# Designing a nanobody against a Paracoccaceae RNA-binding protein

Target, an RNA-binding protein from a Paracoccaceae bacterium: MKELEHCRIDKWLWACRFFKTRSISHKVVEHGKVRLNGRKLRKPSTLLRITDVITLTRGDSVIVVRVLSLPLHRGSAKNSADWYANI

Starting nanobody, numbered sequentially like the target: EVQLAESGGGLVEPGGSLRLSCAASGRTFGIFAMGWGRQAPGKQRELVATIFSDGDTLYVDSVKGRFTISRDNAKNTVYLQMNSLKPEDTAVYYCNAIRQIGSRRATASWGQGTQVTVSS

Backbone model:
Amino acid sequence: MKELEHCRIDKWLWACRFFKTRSISHKVVEHGKVRLNGRKLRKPSTLLRITDVITLTRGDSVIVVRVLSLPLHRGSAKNSADWYANI
Amino acid sequence: EVQLAESGGGLVEPGGSLRLSCAASGRTFGIFAMGWGRQAPGKQRELVATIFSDGDTLYVDSVKGRFTISRDNAKNTVYLQMNSLKPEDTAVYYCNAIRQIGSRRATASWGQGTQVTVSS
């Protein structure tokens, strides 16, 4: 499968199933709930690259992950967990 | 490369309070987040509170309003004030630090842990 060099953070969060819809992912980034490499983001269109570190809150979890893959499509619950590593 | 020293754990009754401390030493340049995770027997370690270099904090829902994370930048020390403790808070509490290595990489370091026991 072709792997992207870049991916929007809002699309990536949705693709990896951190959020149910792209609209939710978009709003979460706009509201300053996501950090990239330690920096608080406000632009959902910010581009990710492999090895980037993302911090967010999802439900009852504080999540810190390293980007391992930049998928083209939304993943299944099973496969999407392989696209990042908890650190 | 980063060494983390936790203290402040102990035995406390339900409803009580404890204050955990964690001092970072060694290669501390580039740390952009420090925080606390906990691991109860038979469970996976979970992050419960994080503080960033700009002072922002994140908490999991189960500790919001009861736990407060704070930091003393001059001492590279993070604190966790734990109030209204419940038996469910019983765990080994681990300090962590996330340090940036280069422009796009980070590494996490974890301490040895301090036991918190909430029991009547």
């Amino acid at each position: 499968m072709k792997e992207l060099e870049h991916c929007r953070i809002d699309k990536w969060l949705w693709a990896c199933r951190f959020f149910k819809t792209r609209s939710i992912s978009h709003k979460v980034v706009e509201h300053g709930k996501v950090r990239l490499n330690g920096r608080k983001l406000r632009k959902p269109s910010t581009l990710l690259r492999i090895t980037d570190v993302i911090t967010l809150t999802r439900g009852d979890s504080v999540i810190v992950v390293r980007v391992l893959s930049l998928p083209l499509h939304r993943g299944s619950a099973k496969n999407s967990a392989d696209w990042y590593a908890n650190i | 490369e980063v060494q983390l020293a936790e203290s402040g754990g102990g035995l406390v009754e339900p409803g009580g309070s404890l204050r955990l401390s964690c001092a970072a030493s060694g290669r501390t340049f580039g740390i952009f987040a420090m925080g606390w995770g906990r691991q109860a027997p038979g469970k996976q370690r979970e992050l419960v509170a994080t503080i960033f270099s700009d002072g922002d904090t994140l908490y999991v829902d189960s500790v919001k309003g009861r736990f407060t994370i704070s930091r003393d930048n001059a001492k590279n020390t993070v604190y966790l004030q734990m109030n209204s403790l419940k038996p469910e808070d019983t765990a080994v509490y681990y300090c962590n630090a996330i340090r940036q290595i280069g422009s796009r990489r980070a590494t996490a370091s974890w301490g040895q842990g301090t036991q918190v026991t909430v029991s009547s």

All structures and outcomes here are computed by a prediction model, not measured.

## CDR3 and CDR1

Problem: What does S103E, in the binder's CDR3, do in step 1?

Solution: Predicted affinity holds steady, so the starting sequence remains the working design. Serine and glutamate both only graze target N37, which may leave the new charge little to act on.

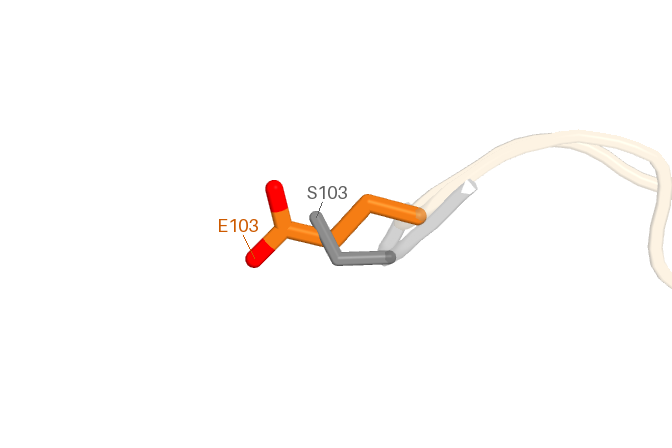
S103E, with no target residue close enough to draw; close-ups show old side chains gray, new ones orange and target residues blue. Only one of the repeated predictions is pictured each time, with dashes for its possible hydrogen bonds; only those that persist from model to model count as bonds in the text.

Problem: How does step 2, A108M in CDR3, compare?

Solution: By the model, it is about as likely to bind, and is set aside. Alanine brushed target I87, while the longer methionine packs against target V64. Backbone hydrogen bonds to target D60 and T51 disappear, perhaps cancelling the gain.

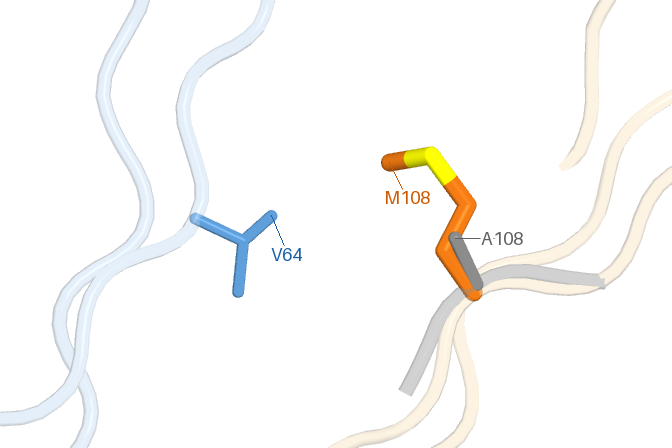
A108M near target V64, with the old binder laid onto the new pose.

Problem: Step 3 combines F32Y+S103E+A106S across CDR1 and CDR3. What follows?

Solution: Predicted affinity increases, and all three edits are kept. Binder Y32 still lies against target N37 and G38, S106 retains alanine's contacts with target V53 and R66, and E103 has no steady partner. Binder L58 gains packing on target T57, but the contacts do not clearly explain the improvement.

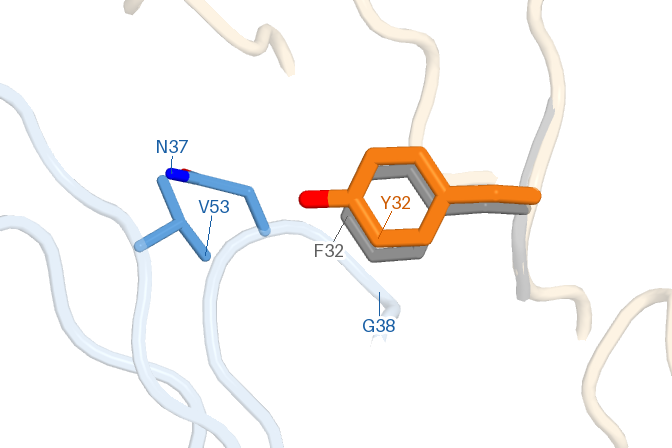
F32Y beside target N37, G38 and V53.

## CDR2 and CDR3

Problem: In step 4, does Y59D in CDR2 matter?

Solution: The nanobody is more likely to bind, by the model, so D59 joins the working design. Both side chains only skim target T57 and V62. The benefit may be indirect, since binder framework residue L47 gains a backbone-to-backbone hydrogen bond with target V62.

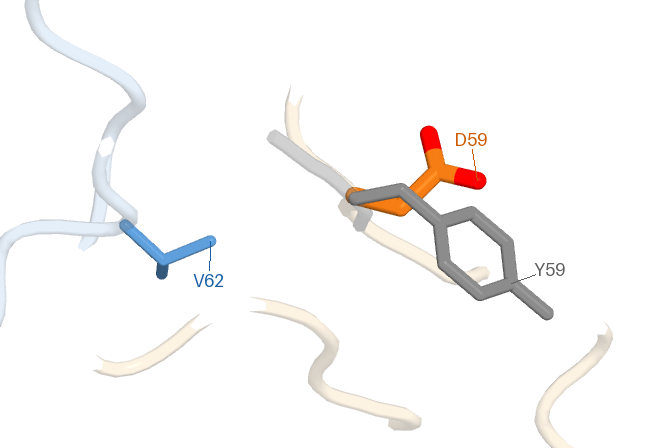
Y59D near target V62.

Problem: What comes of Q100V in CDR3, step 5?

Solution: Predicted affinity decreases, and the edit is dropped. Glutamine had no steady contact and valine scarcely reaches target V53. Binder R104 also loses its backbone hydrogen bond to target T51, a possible cost in this pose.

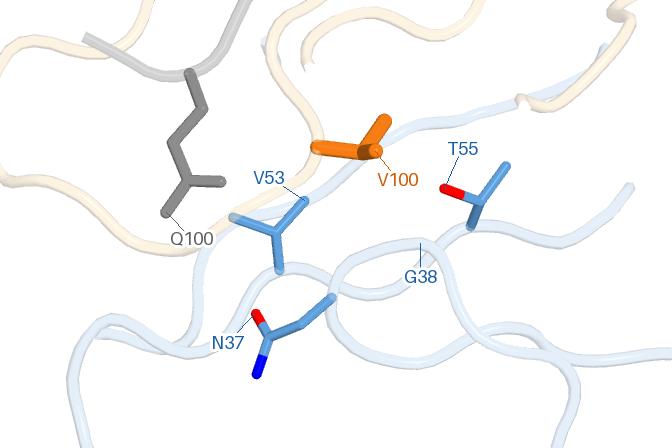
Q100V near target V53 and T55, with the old binder laid onto the new pose.

Problem: How does step 6 fare with L58D+R99Q+R104T, spanning CDR2 and CDR3?

Solution: The model finds it far less likely to bind, and it is discarded. Binder D58 trades leucine's packing on target V62 for a hydrogen bond and packing with target T57. T104 keeps the backbone bond to target T51 but loses arginine's salt bridge to target D52, while position 99 has no steady contact either way. Binder L47's backbone bond also goes, so several losses may contribute.

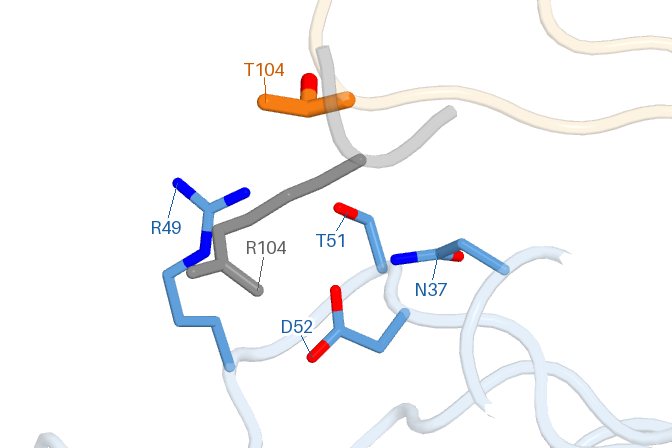
R104T among target R49, T51 and D52.

## Across the three loops

Problem: Step 7 edits every CDR with Y32N+D54R+A108G. What happens?

Solution: Predicted affinity decreases sharply, and the working design stays. The model cannot place this variant reliably, so only the old contacts offer clues. Binder Y32 covered target N37 and G38, A108 lay against target I87, and D54 paired with target R35, which an arginine could repel.

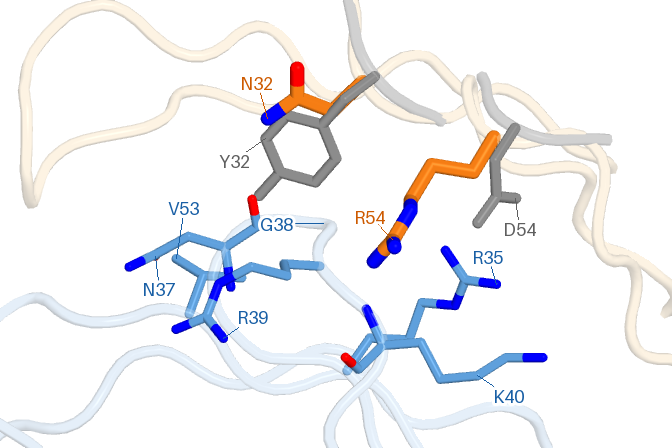
Y32N and D54R near target R35, N37 and G38, with the variant laid onto the earlier pose.

Problem: What about Y32F+F52T+R104H, one edit per CDR, in step 8?

Solution: Binding is far less likely, by the model, and the edits are dropped. No trustworthy pose emerges. The starting design already had F32, so suspicion falls more on removing binder F52's ring from target R35 and T55, or R104's charge from target D52.

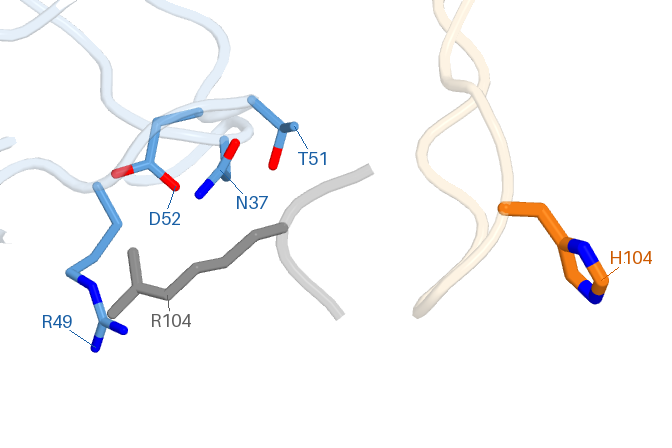
R104H near target R49, T51 and D52, with the variant laid onto the earlier pose.

Problem: Where does step 9, L58Y+R104T+R105Y in CDR2 and CDR3, lead?

Solution: To a large decrease in predicted affinity, so nothing is kept. The pose shifts. Binder Y58 adds a hydrogen bond to target G59's backbone, and Y105, replacing an unengaged arginine, reaches target G38, V53 and I87. However, T104 has none of arginine's steady contacts, and binder L47 loses its backbone bond to target V62. The new contacts apparently do not compensate.

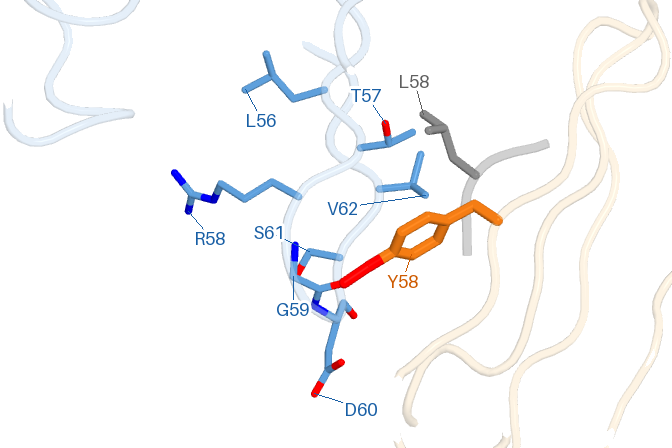
L58Y beside target T57, G59 and V62.

Problem: Step 10 changes all three loops with Y32N+D54Q+S106Y. What is the effect?

Solution: By the model, this variant is much less likely to bind and is set aside. Its placement is uncertain. The edits remove the ring over target N37 and G38 and the charge facing target R35, and tyrosine may crowd target V53, where serine sat.

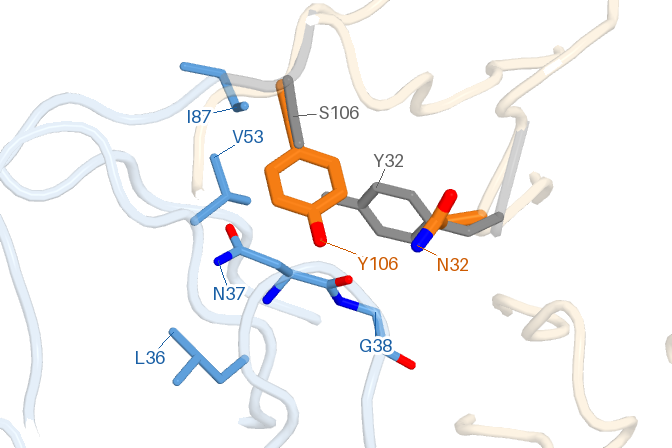
S106Y and Y32N near target N37, G38 and V53, with the variant laid onto the earlier pose.

Problem: How does F52Y+D56N+S106E, in CDR2 and CDR3, do in step 11?

Solution: Predicted affinity decreases greatly, leaving the working design unchanged. There is no reliable pose. Neutral asparagine cannot reproduce binder D56's salt bridges to target R35 and K40. The hydroxyl added near target T55 or the charge placed by nonpolar target V53 might also hurt.

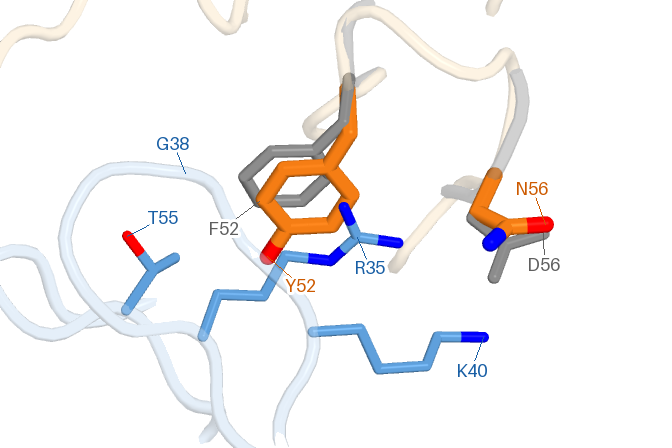
F52Y and D56N near target R35, K40 and T55, with the variant laid onto the earlier pose.

Problem: And Y32S+F52L+S106N, across the three CDRs, in step 12?

Solution: The model rates binding far less likely, and the variant is discarded. It finds no dependable placement. Losing the rings that covered target N37, G38, R35 and T55 is a plausible cause, though asparagine beside target V53 cannot be excluded.

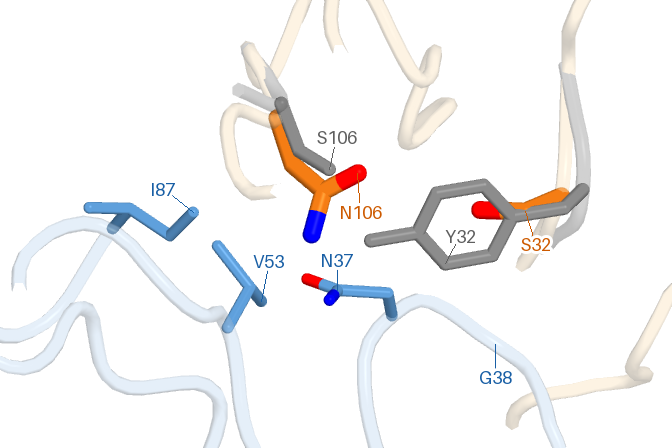
S106N and Y32S near target N37, G38 and V53, with the variant laid onto the earlier pose.

Problem: Step 13 makes D56L+L58F+S106W in CDR2 and CDR3. How does it compare?

Solution: Predicted affinity decreases steeply, so none is carried forward. The pose is unresolved. Leucine removes the charge that paired with target R35 and K40, and the larger rings may not fit against target V62 and V53.

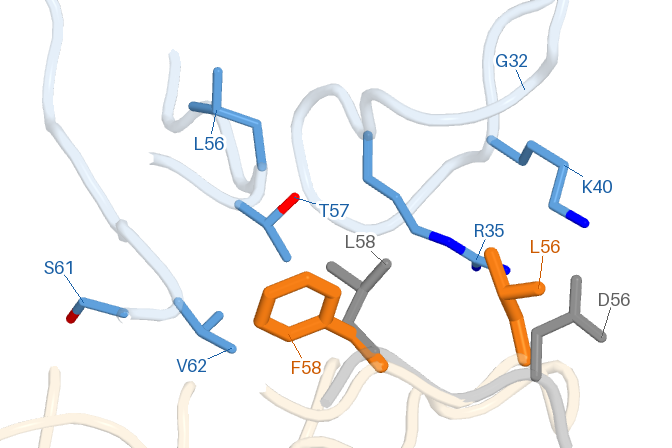
L58F and D56L near target R35, K40 and V62, with the variant laid onto the earlier pose.

Problem: What does Y32R+R105H+T107L, in CDR1 and CDR3, bring in step 14?

Solution: A design far less likely to bind, by the model, which is not kept. Its placement is unreliable. Binder R105 and T107 had little contact, so exchanging the ring on target N37 and G38 for a positive charge is the likeliest, though unproven, cause.

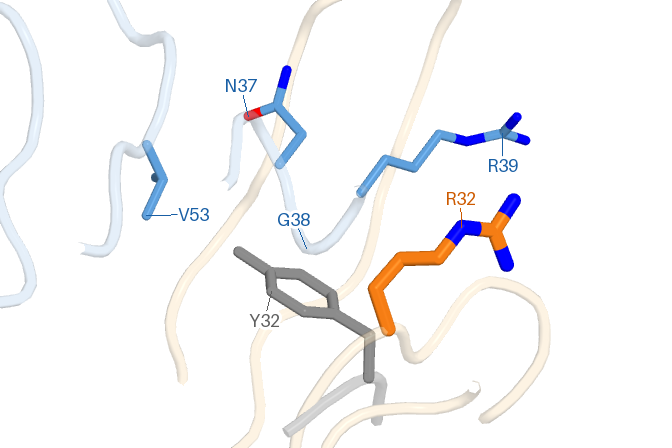
Y32R near target N37, G38 and R39.

## CDR3 and its neighbouring loops

Problem: What does T107I in CDR3 do alone, in step 15?

Solution: Predicted affinity decreases, and threonine stays. Either residue only brushes target R66. Binder L47 gains packing on target V64 but loses its backbone bond to target V62, which may be the greater cost.

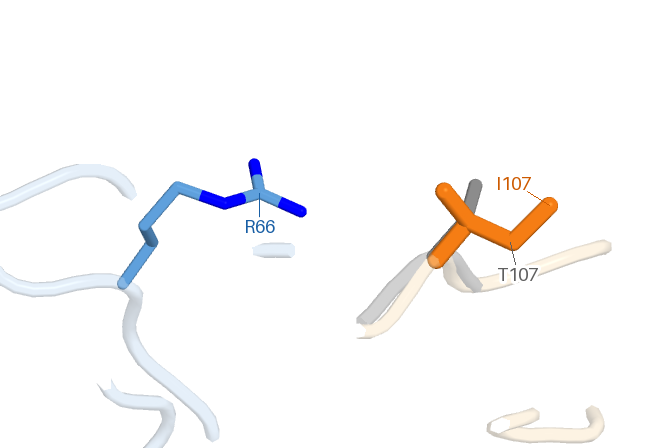
T107I beside target R66.

Problem: Step 16 edits each CDR with A33L+D54S+Q100V. What results?

Solution: The model finds it more likely to bind, and it becomes the working design. The pose shifts. Binder L33 now grazes target T55 and V64, V100 packs against target V53, and S54 skims target G38, giving up the salt bridge to R35. Binder Y32 adds packing on target V53 and hydrogen bonds to target T55 and the G38 backbone, perhaps offsetting D56's lost salt bridge to target K40. Q100V alone was unfavorable, so its effect may depend on its companions.

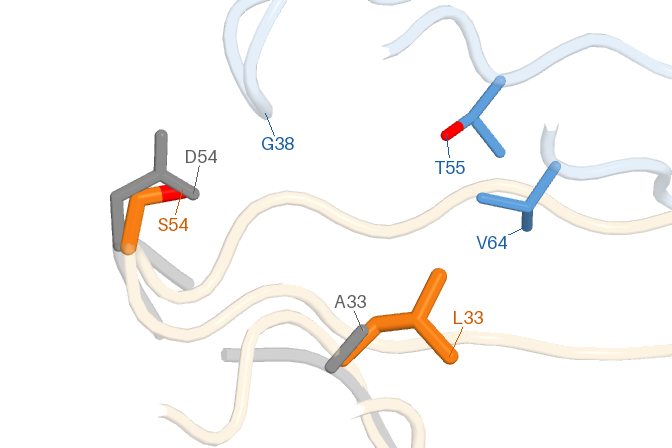
D54S and A33L near target G38, T55 and V64, with the old binder laid onto the new pose.

Problem: How does step 17, D56S+L58D+E103S in CDR2 and CDR3, turn out?

Solution: Predicted affinity decreases sharply, and the edits are dropped. No reliable pose appears. Binder D56 had paired with target R35, L58 had lain across target R35, T55, L56 and T57, and E103 had met target T51 and R66. Any of these may be missed.

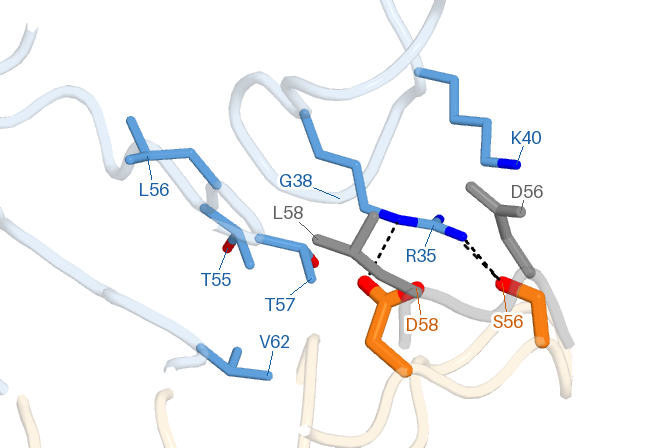
L58D and D56S near target R35, T55 and T57, with the variant laid onto the earlier pose.

Problem: What happens with Y32L+T57R+D59S, in CDR1 and CDR2, in step 18?

Solution: By the model, binding is far less likely, so the working design stands. The placement is uncertain. Leucine cannot supply tyrosine's side-chain hydrogen bonding near target G38 and T55. Binder T57's backbone bonded to target R35, which arginine might repel, while D59 only grazed target T57.

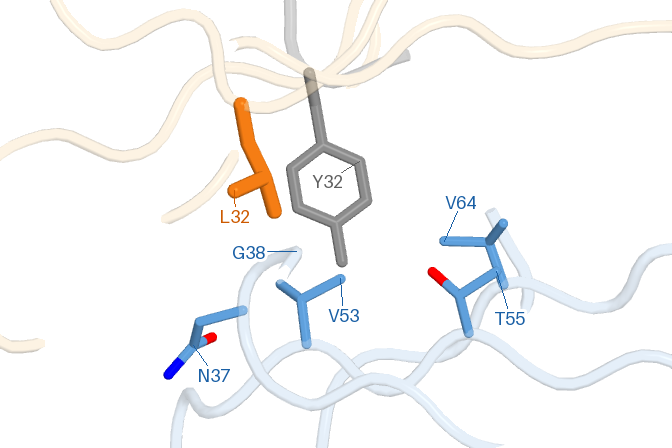
Y32L near target N37, G38 and T55.

## What the predictions favor

The best design comes from step 16 and carries F32Y+A33L+D54S+Y59D+Q100V+S103E+A106S. By the model, it is far more likely to bind than the start, and its interface is confidently placed.

Final sequence: EVQLAESGGGLVEPGGSLRLSCAASGRTFGIYLMGWGRQAPGKQRELVATIFSSGDTLDVDSVKGRFTISRDNAKNTVYLQMNSLKPEDTAVYYCNAIRVIGERRSTASWGQGTQVTVSS

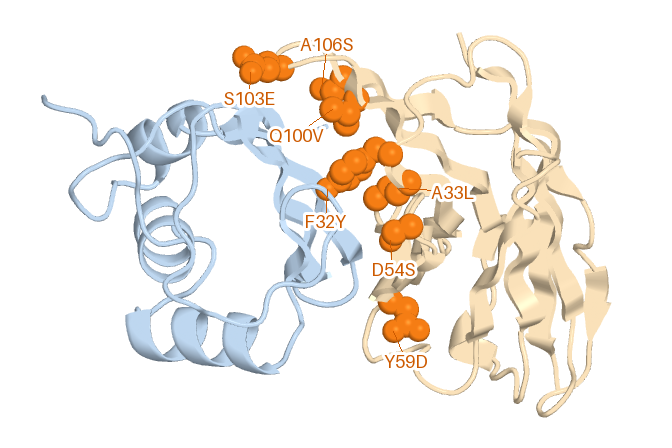
The final complex, with the target pale blue, the binder pale orange and side chains that differ from the start as orange spheres.

The predictions favor aromatic binder residues at 32 and 52: tyrosine over target N37 and G38, hydrogen bonding to G38 and T55, and phenylalanine against target R35 and T55. Target R35 also suits an acidic partner at binder 56 and leucine packing at 58. Binder I98 and V100 provide nonpolar cover for target V64, I87 and V53, while the backbone at binder 103 and 105 bonds to target R66.

The framework matters too. Binder L47 pairs its backbone with target V62, and binder R38 and D61 form salt bridges with target D60 and K33, respectively. The acid at binder 54 and the early contacts of R104 are absent from the final pose, so neither appears essential.

The predictions disfavor nonaromatic residues at binder 32 or 52, removing the charge at 56, replacing L58, and going larger than serine at 106. Those edits always came in combinations, so each is a caution rather than an isolated effect.